Side-chain replacements in a nanobody directed at heat shock protein 15

The surface that this nanobody covers on heat shock protein 15 from Pseudomonadota is built from loops, strands and helical segments, and it mixes nonpolar side chains with polar and charged ones. All structures and binding effects described here are inferred by computation, and none has been observed experimentally.

Target sequence: MAPRPDTTPAEPAGAVRADVWLWAARFFKTRSLAKRAIAGGKVGVNGGPCKPARMLHAGDRLEVSRGEERFEIEVLLLAEQRGPASVAQTLYRESAESRAAREAARQQRRLAGAVPAPSSRPDKHARRELMRLKERN

Starting nanobody sequence: QLQLVESGGGLVQAGGSLRLSCTASGSTRNMGWFRQGPGKEREFVAVIRWSGGSAYYVDSVKGRFTISRDNAKNTLYLQMNSLKSEDTAVYYCAAQGPGSRIALGYWGKGTRVTVSS

Modelled complex:
């Protein structure tokens, strides 16, 4: 059994608010942006919805939508303050599937920027691209 | 302030084992190991929580690597078994200082592990 720590817990309270954690992990530049993203449905926790005051624990699985990117991550460590990027990378692990999907989405956006073949039936992804590109009338 | 010194790196043949150590100059909380292979970004390897001692590993090392700590000695260990050439990297120890609200703010200078095929 590990020795009892002094009067300070080994980590902040065993749980940290979702908006604070997302800001500390550098998914959002400010706590206010993280809070708005959560309220806007951009963040899921363990397959369910998230509230800004939702307390996160190590092991929680998050889905985070940021711009056109979607991250699937596992919370590894808790933090209540934002540090440099090297520290932020210690707070979570992204799944291999999530990383691959983000790379695939980036490649798809590069291809969508080229003149497409004459006949195409937009799928769900292509429709989002067309709506973003208003000059494609 | 808090200093971390890694040791135990070296040259080893594939399939072999190494044990890394990291001695902290003072008390620590959460601690972890990271690595940076040639031409690659630094990646998470393993972390051990201060409270309860639970450990987490990157998938590529699960079942082969074991993180542990001795809090009385302020020392973190990484037992690396069944080493593969892709484990070649500089391994860094990282730690959270006492009372810190930043998870892993202190880093060692690293120890090199080379796995020959």
């Amino acid at each position: 059994m590990a020795p009892r720590p002094d009067t300070t817990p080994a980590e902040p309270a065993g749980a940290v608010r979702a908006d604070v954690w997302l800001w500390a992990a550098r998914f959002f530049k400010t706590r206010s942006l993280a809070k708005r993203a959560i309220a806007g449905g951009k963040v899921g926790v363990n397959g369910g919805p998230c509230k800004p005051a939702r307390m996160l624990h190590a092991g929680d699985r998050l889905e985070v939508s940021r711009g056109e990117e979607r991250f699937e991550i596992e919370v590894l460590l808790l933090a209540e303050q934002r540090g440099p990027a090297s520290v932020a990378q210690t707070l979570y692990r992204e799944s291999a599937e999530s990383r691959a999907a983000r790379e695939a989405a980036r490649q798809q956006r590069r291809l969508a920027g080229a003149v497409p073949a004459p006949s195409s039936r937009p799928d769900k992804h292509a429709r989002r691209e067309l709506m973003r590109l208003k000059e494609r009338n | 302030q808090l200093q971390l010194v890694e040791s135990g790196g070296g040259l080893v043949q594939a399939g072999g084992s190494l044990r890394l150590s990291c001695t902290a100059s003072g008390s620590t909380r959460n601690m972890g190991w990271f690595r940076q292979g040639p031409g690659k970004e630094r990646e998470f390897v393993a972390v051990i929580r201060w409270s309860g001692g639970s450990a987490y590993y990157v998938d590529s090392v699960k079942g082969r690597f074991t993180i542990s700590r001795d809090n009385a000695k302020n020392t973190l260990y990484l037992q690396m078994n069944s080493l593969k050439s892709e484990d070649t990297a500089v391994y860094y120890c990282a730690a959270q200082g006492p009372g810190s609200r930043i998870a892993l703010g202190y880093w060692g200078k690293g120890t090199r592990v080379t796995v020959s095929s």

Residues are numbered sequentially along each chain, without an antibody numbering scheme. Each round makes replacements in the template, the best binder so far, and compares the result with it.

Round 1 makes the replacement W50Y, at a tryptophan that rests against A10 in a loop near the target's N-terminus. The variant scores below the template and is set aside. It cannot be placed reliably on the target, so whether the smaller ring weakens that contact or disturbs the binder itself remains open.

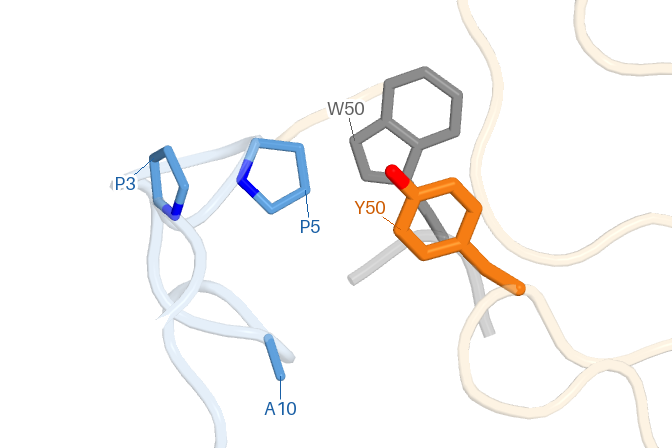
W50Y near target P3, P5 and A10, with the old side chain in gray, the new one in orange and target residues in blue. The close-ups each come from a single predicted structure, whose polar contacts are dashed; the text counts only contacts that most of the models share.

Round 2 tests Q96D, where the glutamine only grazes target A10. The variant scores about level with the template, which is retained. The aspartate finds no lasting partner, suggesting that a shorter, acidic side chain neither adds nor removes much here.

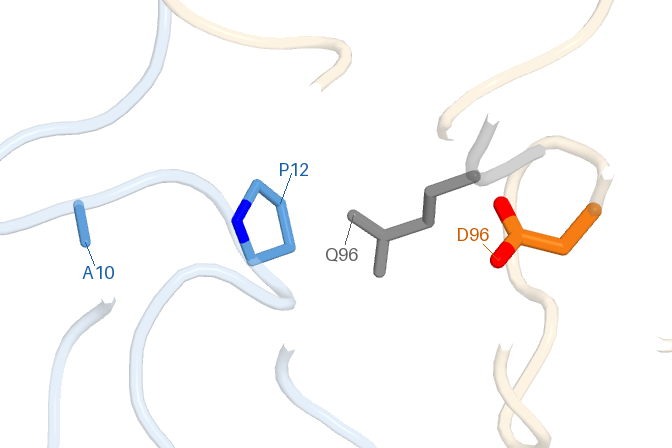
Q96D, shown with target A10 and P12.

In round 3, V47G removes a side chain that lies against the target's loop residue L77. The result scores far below the template, and no dependable arrangement of the complex emerges. Glycine probably leaves a gap in the nonpolar packing and may also loosen the binder's backbone.

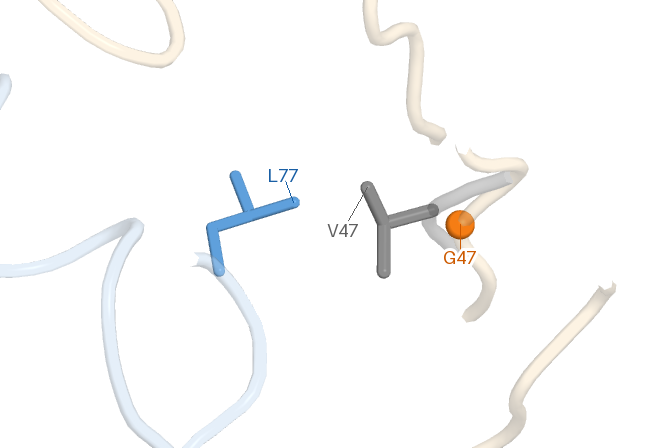
V47G beside target L77.

Round 4 introduces L104F at a leucine touching target L77 and T90. The replacement is predicted to stabilize the complex and enters the template. Phenylalanine keeps both contacts and also reaches V87 in the target's helix. The binder shifts, bringing its F34 against target S86 and V87 and its V47 against target T90, while its N30 and R49 draw back from target L77 and A58, respectively. The larger ring plausibly fills the space between loop and helix more fully.

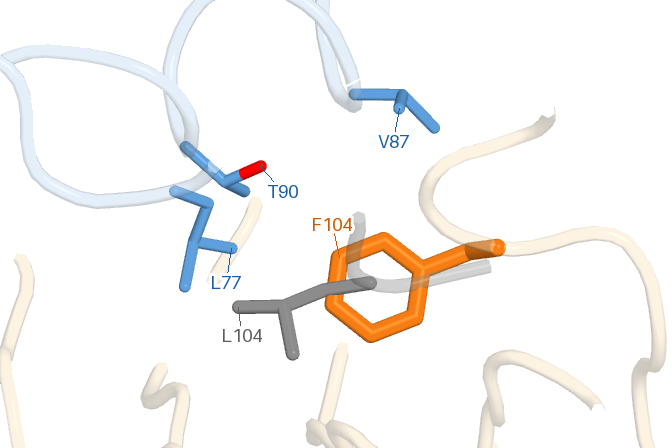
L104F among target L77, V87 and T90.

Round 5 combines S51L+F104S. Binder S51 has no regular contact with the target, whereas F104 meets target L77, V87 and T90. The pair scores far below the template and leaves the binder's placement uncertain. Trading a well-packed ring for a small polar group is the likelier cause, although a contribution from S51L cannot be excluded.

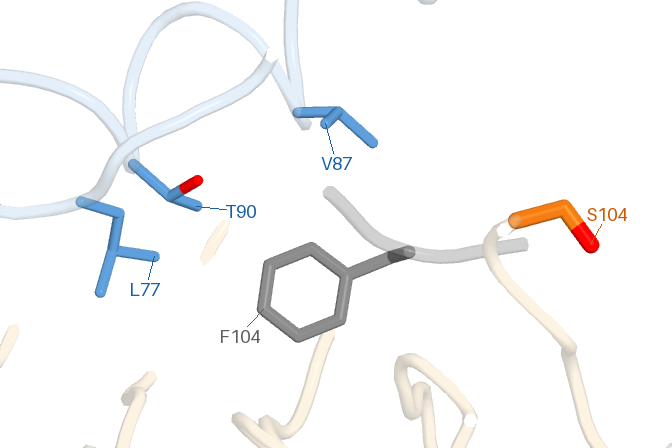
F104S with target L77, V87 and T90, the variant overlaid on the earlier design's pose.

Round 6, W50R+G53S, alters two residues that have no persistent target contact in the current template. Together the replacements are predicted to destabilize the complex. Neither new residue engages the target, but the binder moves: its R29 gains a salt bridge to target E11, and its R49 leaves target L77. Both variants lacking W50 fare worse, which hints at a structural role for the tryptophan, though G53S confounds this comparison.

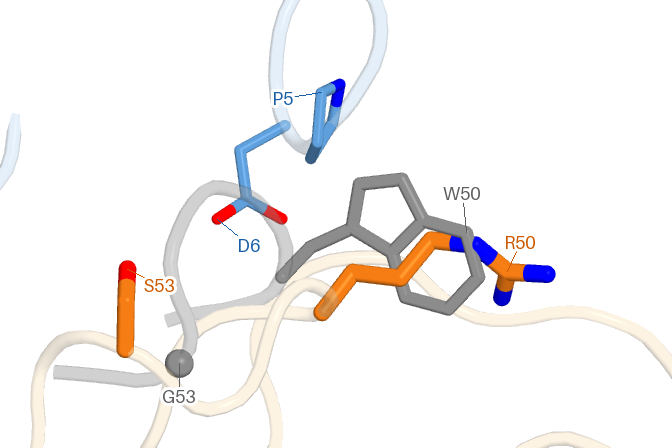
W50R+G53S near target P5 and D6, with the old binder overlaid on the new pose.

Round 7 applies V47S to a valine that now touches both L77 and T90 of the target. The variant scores far below the template, with no trustworthy binding geometry. Serine and glycine both lack valine's branched hydrocarbon, so this position appears to need nonpolar bulk.

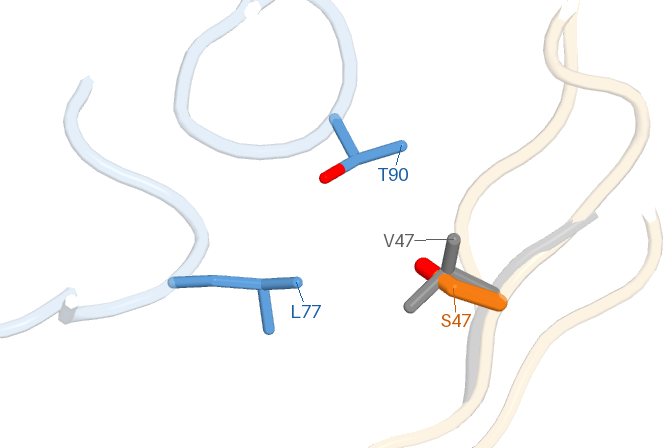
V47S with target L77 and T90, the variant overlaid on the earlier design's pose.

In round 8, G52D+S54T changes two binder residues without stable target partners. This variant scores above the template, and both replacements are carried forward. Neither new side chain makes a sustained contact, and binder V47 loses its packing against target L77. The contacts do not explain the gain, nor can it be assigned to either replacement alone.

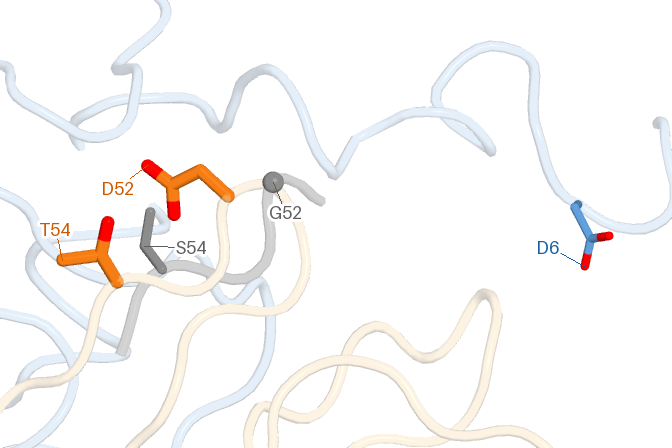
G52D+S54T, shown with target D6.

Round 9 pairs Q96R+R101H. Binder Q96 now brushes target L78, while R101 forms backbone hydrogen bonds with target E80 and Q81 and also packs against E80 and makes a salt bridge to it. The combination is predicted to destabilize the complex severely. In a shifted arrangement, R96 meets target L77, and H101 touches target A58 and bonds backbone to backbone with target L78. Binder R42 and F104 lose contact with target S86 and V87, respectively. Loss of the anchor at target E80 is a plausible cause, but the new arginine may also displace the binder.

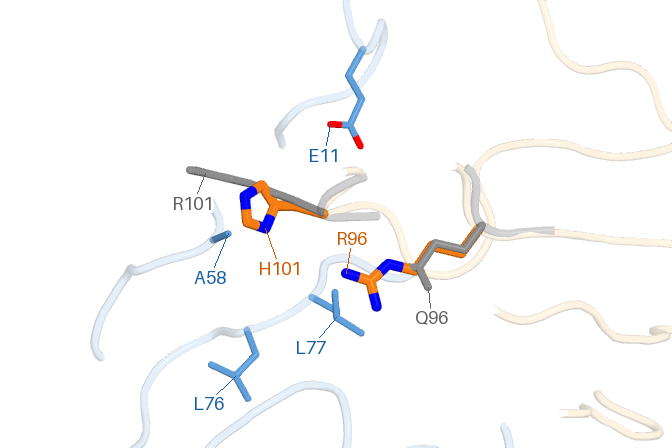
Q96R+R101H with target E11, A58, L76 and L77, the old binder overlaid on the new pose.

Round 10 tests R49V. The arginine lies along target A58 and L77 and donates a hydrogen bond to the backbone of target L76. The variant scores below the template. Valine only skims target L77, and the binder repositions, separating its R42 from target S86. A short hydrocarbon seems to offer neither the reach nor the hydrogen bonding that suits this loop.

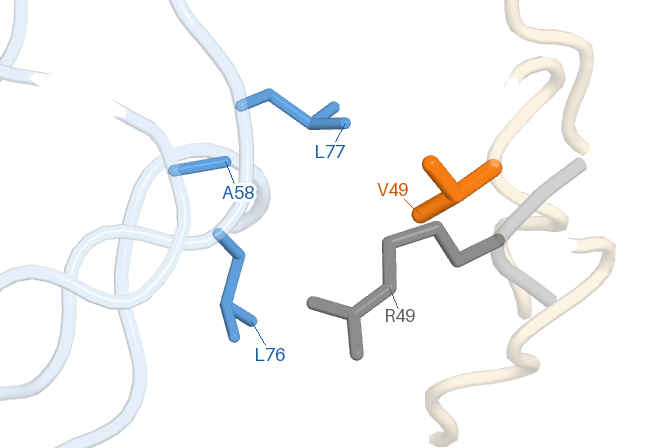
R49V beside target A58, L76 and L77.

Round 11 makes N30I, at an asparagine in marginal contact with target L77. The design scores far below the template and yields no reliable model of the complex. So slight a contact does not account for the loss; the branched isoleucine may instead disturb the binder's local conformation.

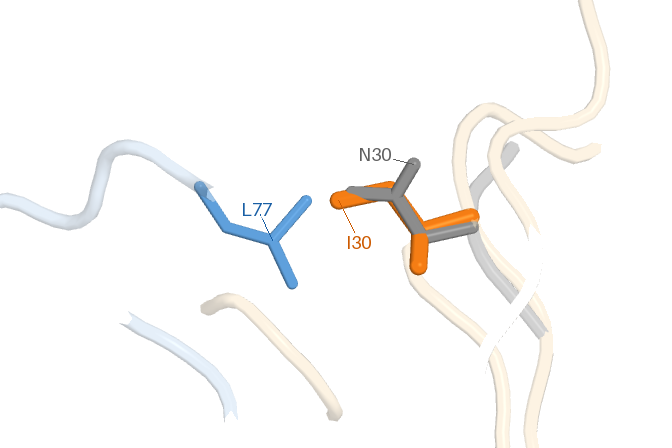
N30I, shown with target L77.

Round 12, R49H, returns to the arginine that contacts target A58, L77 and the L76 backbone. This replacement is predicted to destabilize the complex greatly. Histidine retains only the packing against target L77, which binder V47 also regains. As with valine, the hydrogen bond and the A58 contact disappear, supporting a need for arginine's length and polar tip. The contacts leave unexplained why histidine costs more.

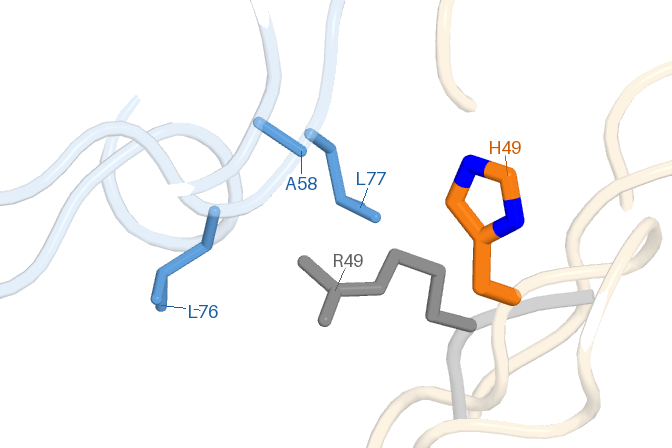
R49H beside target A58, L76 and L77.

In round 13, F104H exchanges the ring that sits against target L77, V87 and T90. The variant scores below the template. The binder shifts, and histidine keeps target V87 and T90 but loses L77. A smaller, more polar ring is probably a poorer match for this largely nonpolar patch.

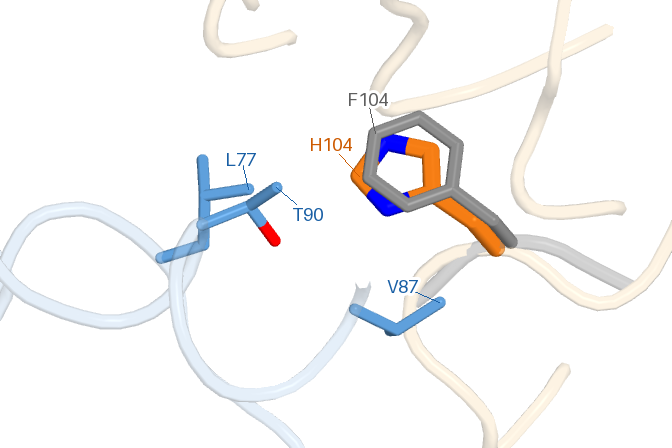
F104H among target L77, V87 and T90.

Round 14 introduces I102H, where the isoleucine now leans on the target's loop residue Q81. The variant scores above the template and succeeds it. Histidine touches the same residue, while binder F104 loses its contact with target V87. A polar ring may suit the glutamine better than a hydrocarbon does, although no new hydrogen bond appears to support this reading.

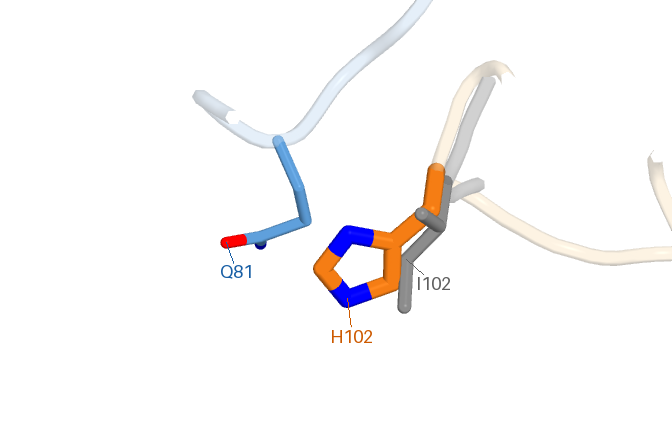
I102H beside target Q81.

Round 15 tests Y56K, at a tyrosine resting on target L76 and R93. The replacement is predicted to stabilize the complex and is adopted. Lysine preserves both contacts and adds hydrogen bonds to the backbone of target Q89 and Y92. Binder R49 and T54 gain packing against target L76, while binder K62 approaches the like-charged target R99. The lysine's hydrocarbon stem probably maintains the packing as its amino group reaches backbone carbonyls, apparently outweighing any repulsion.

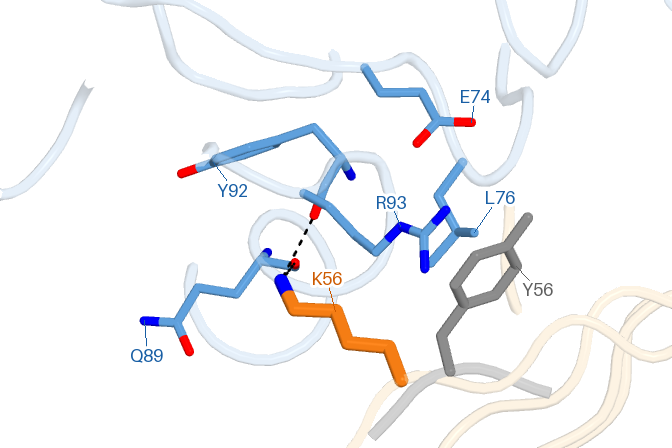
Y56K with target E74, L76, Q89, Y92 and R93.

The best design overall carries G52D+S54T+Y56K+I102H+L104F. It scores far above the starting nanobody, and its interface is predicted with confidence.

Final nanobody sequence: QLQLVESGGGLVQAGGSLRLSCTASGSTRNMGWFRQGPGKEREFVAVIRWSDGTAKYVDSVKGRFTISRDNAKNTLYLQMNSLKSEDTAVYYCAAQGPGSRHAFGYWGKGTRVTVSS

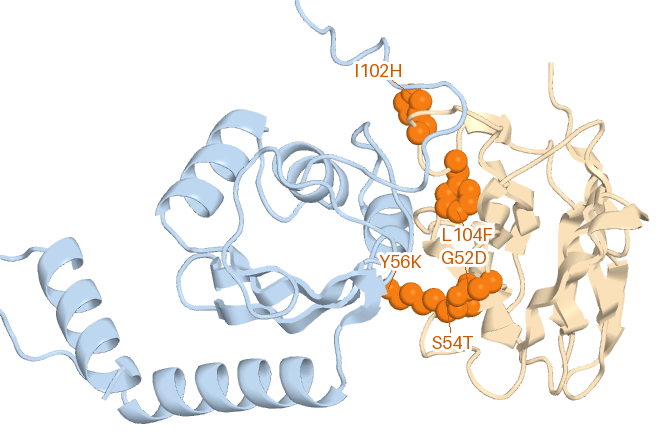
The whole final complex, with the target in pale blue, the binder in pale orange and side chains that differ from the start as orange spheres.

The predictions favor a binder with a nonpolar center spanning target L77 and the helix around T90. Valine at binder position 47 and phenylalanine at 104 are the best of the residues tried there, and the unaltered F34, F44 and W107 of the binder extend the packing along the helix. Around this center, long basic side chains are favored: binder R49 and K56 reach the target's backbone, and binder R101 pairs with target E80, although R101 is never varied alone. Histidine is preferred to isoleucine at binder position 102, beside target Q81, and the binder's D52 and T54 are supported only as a pair.

The predictions disfavor glycine or serine at binder position 47, smaller polar residues at 104, valine or histidine at 49, and the combination Q96R+R101H. They also argue for keeping the binder's N30 and, more tentatively, W50, since a residue that makes little contact with this target is not necessarily free to change.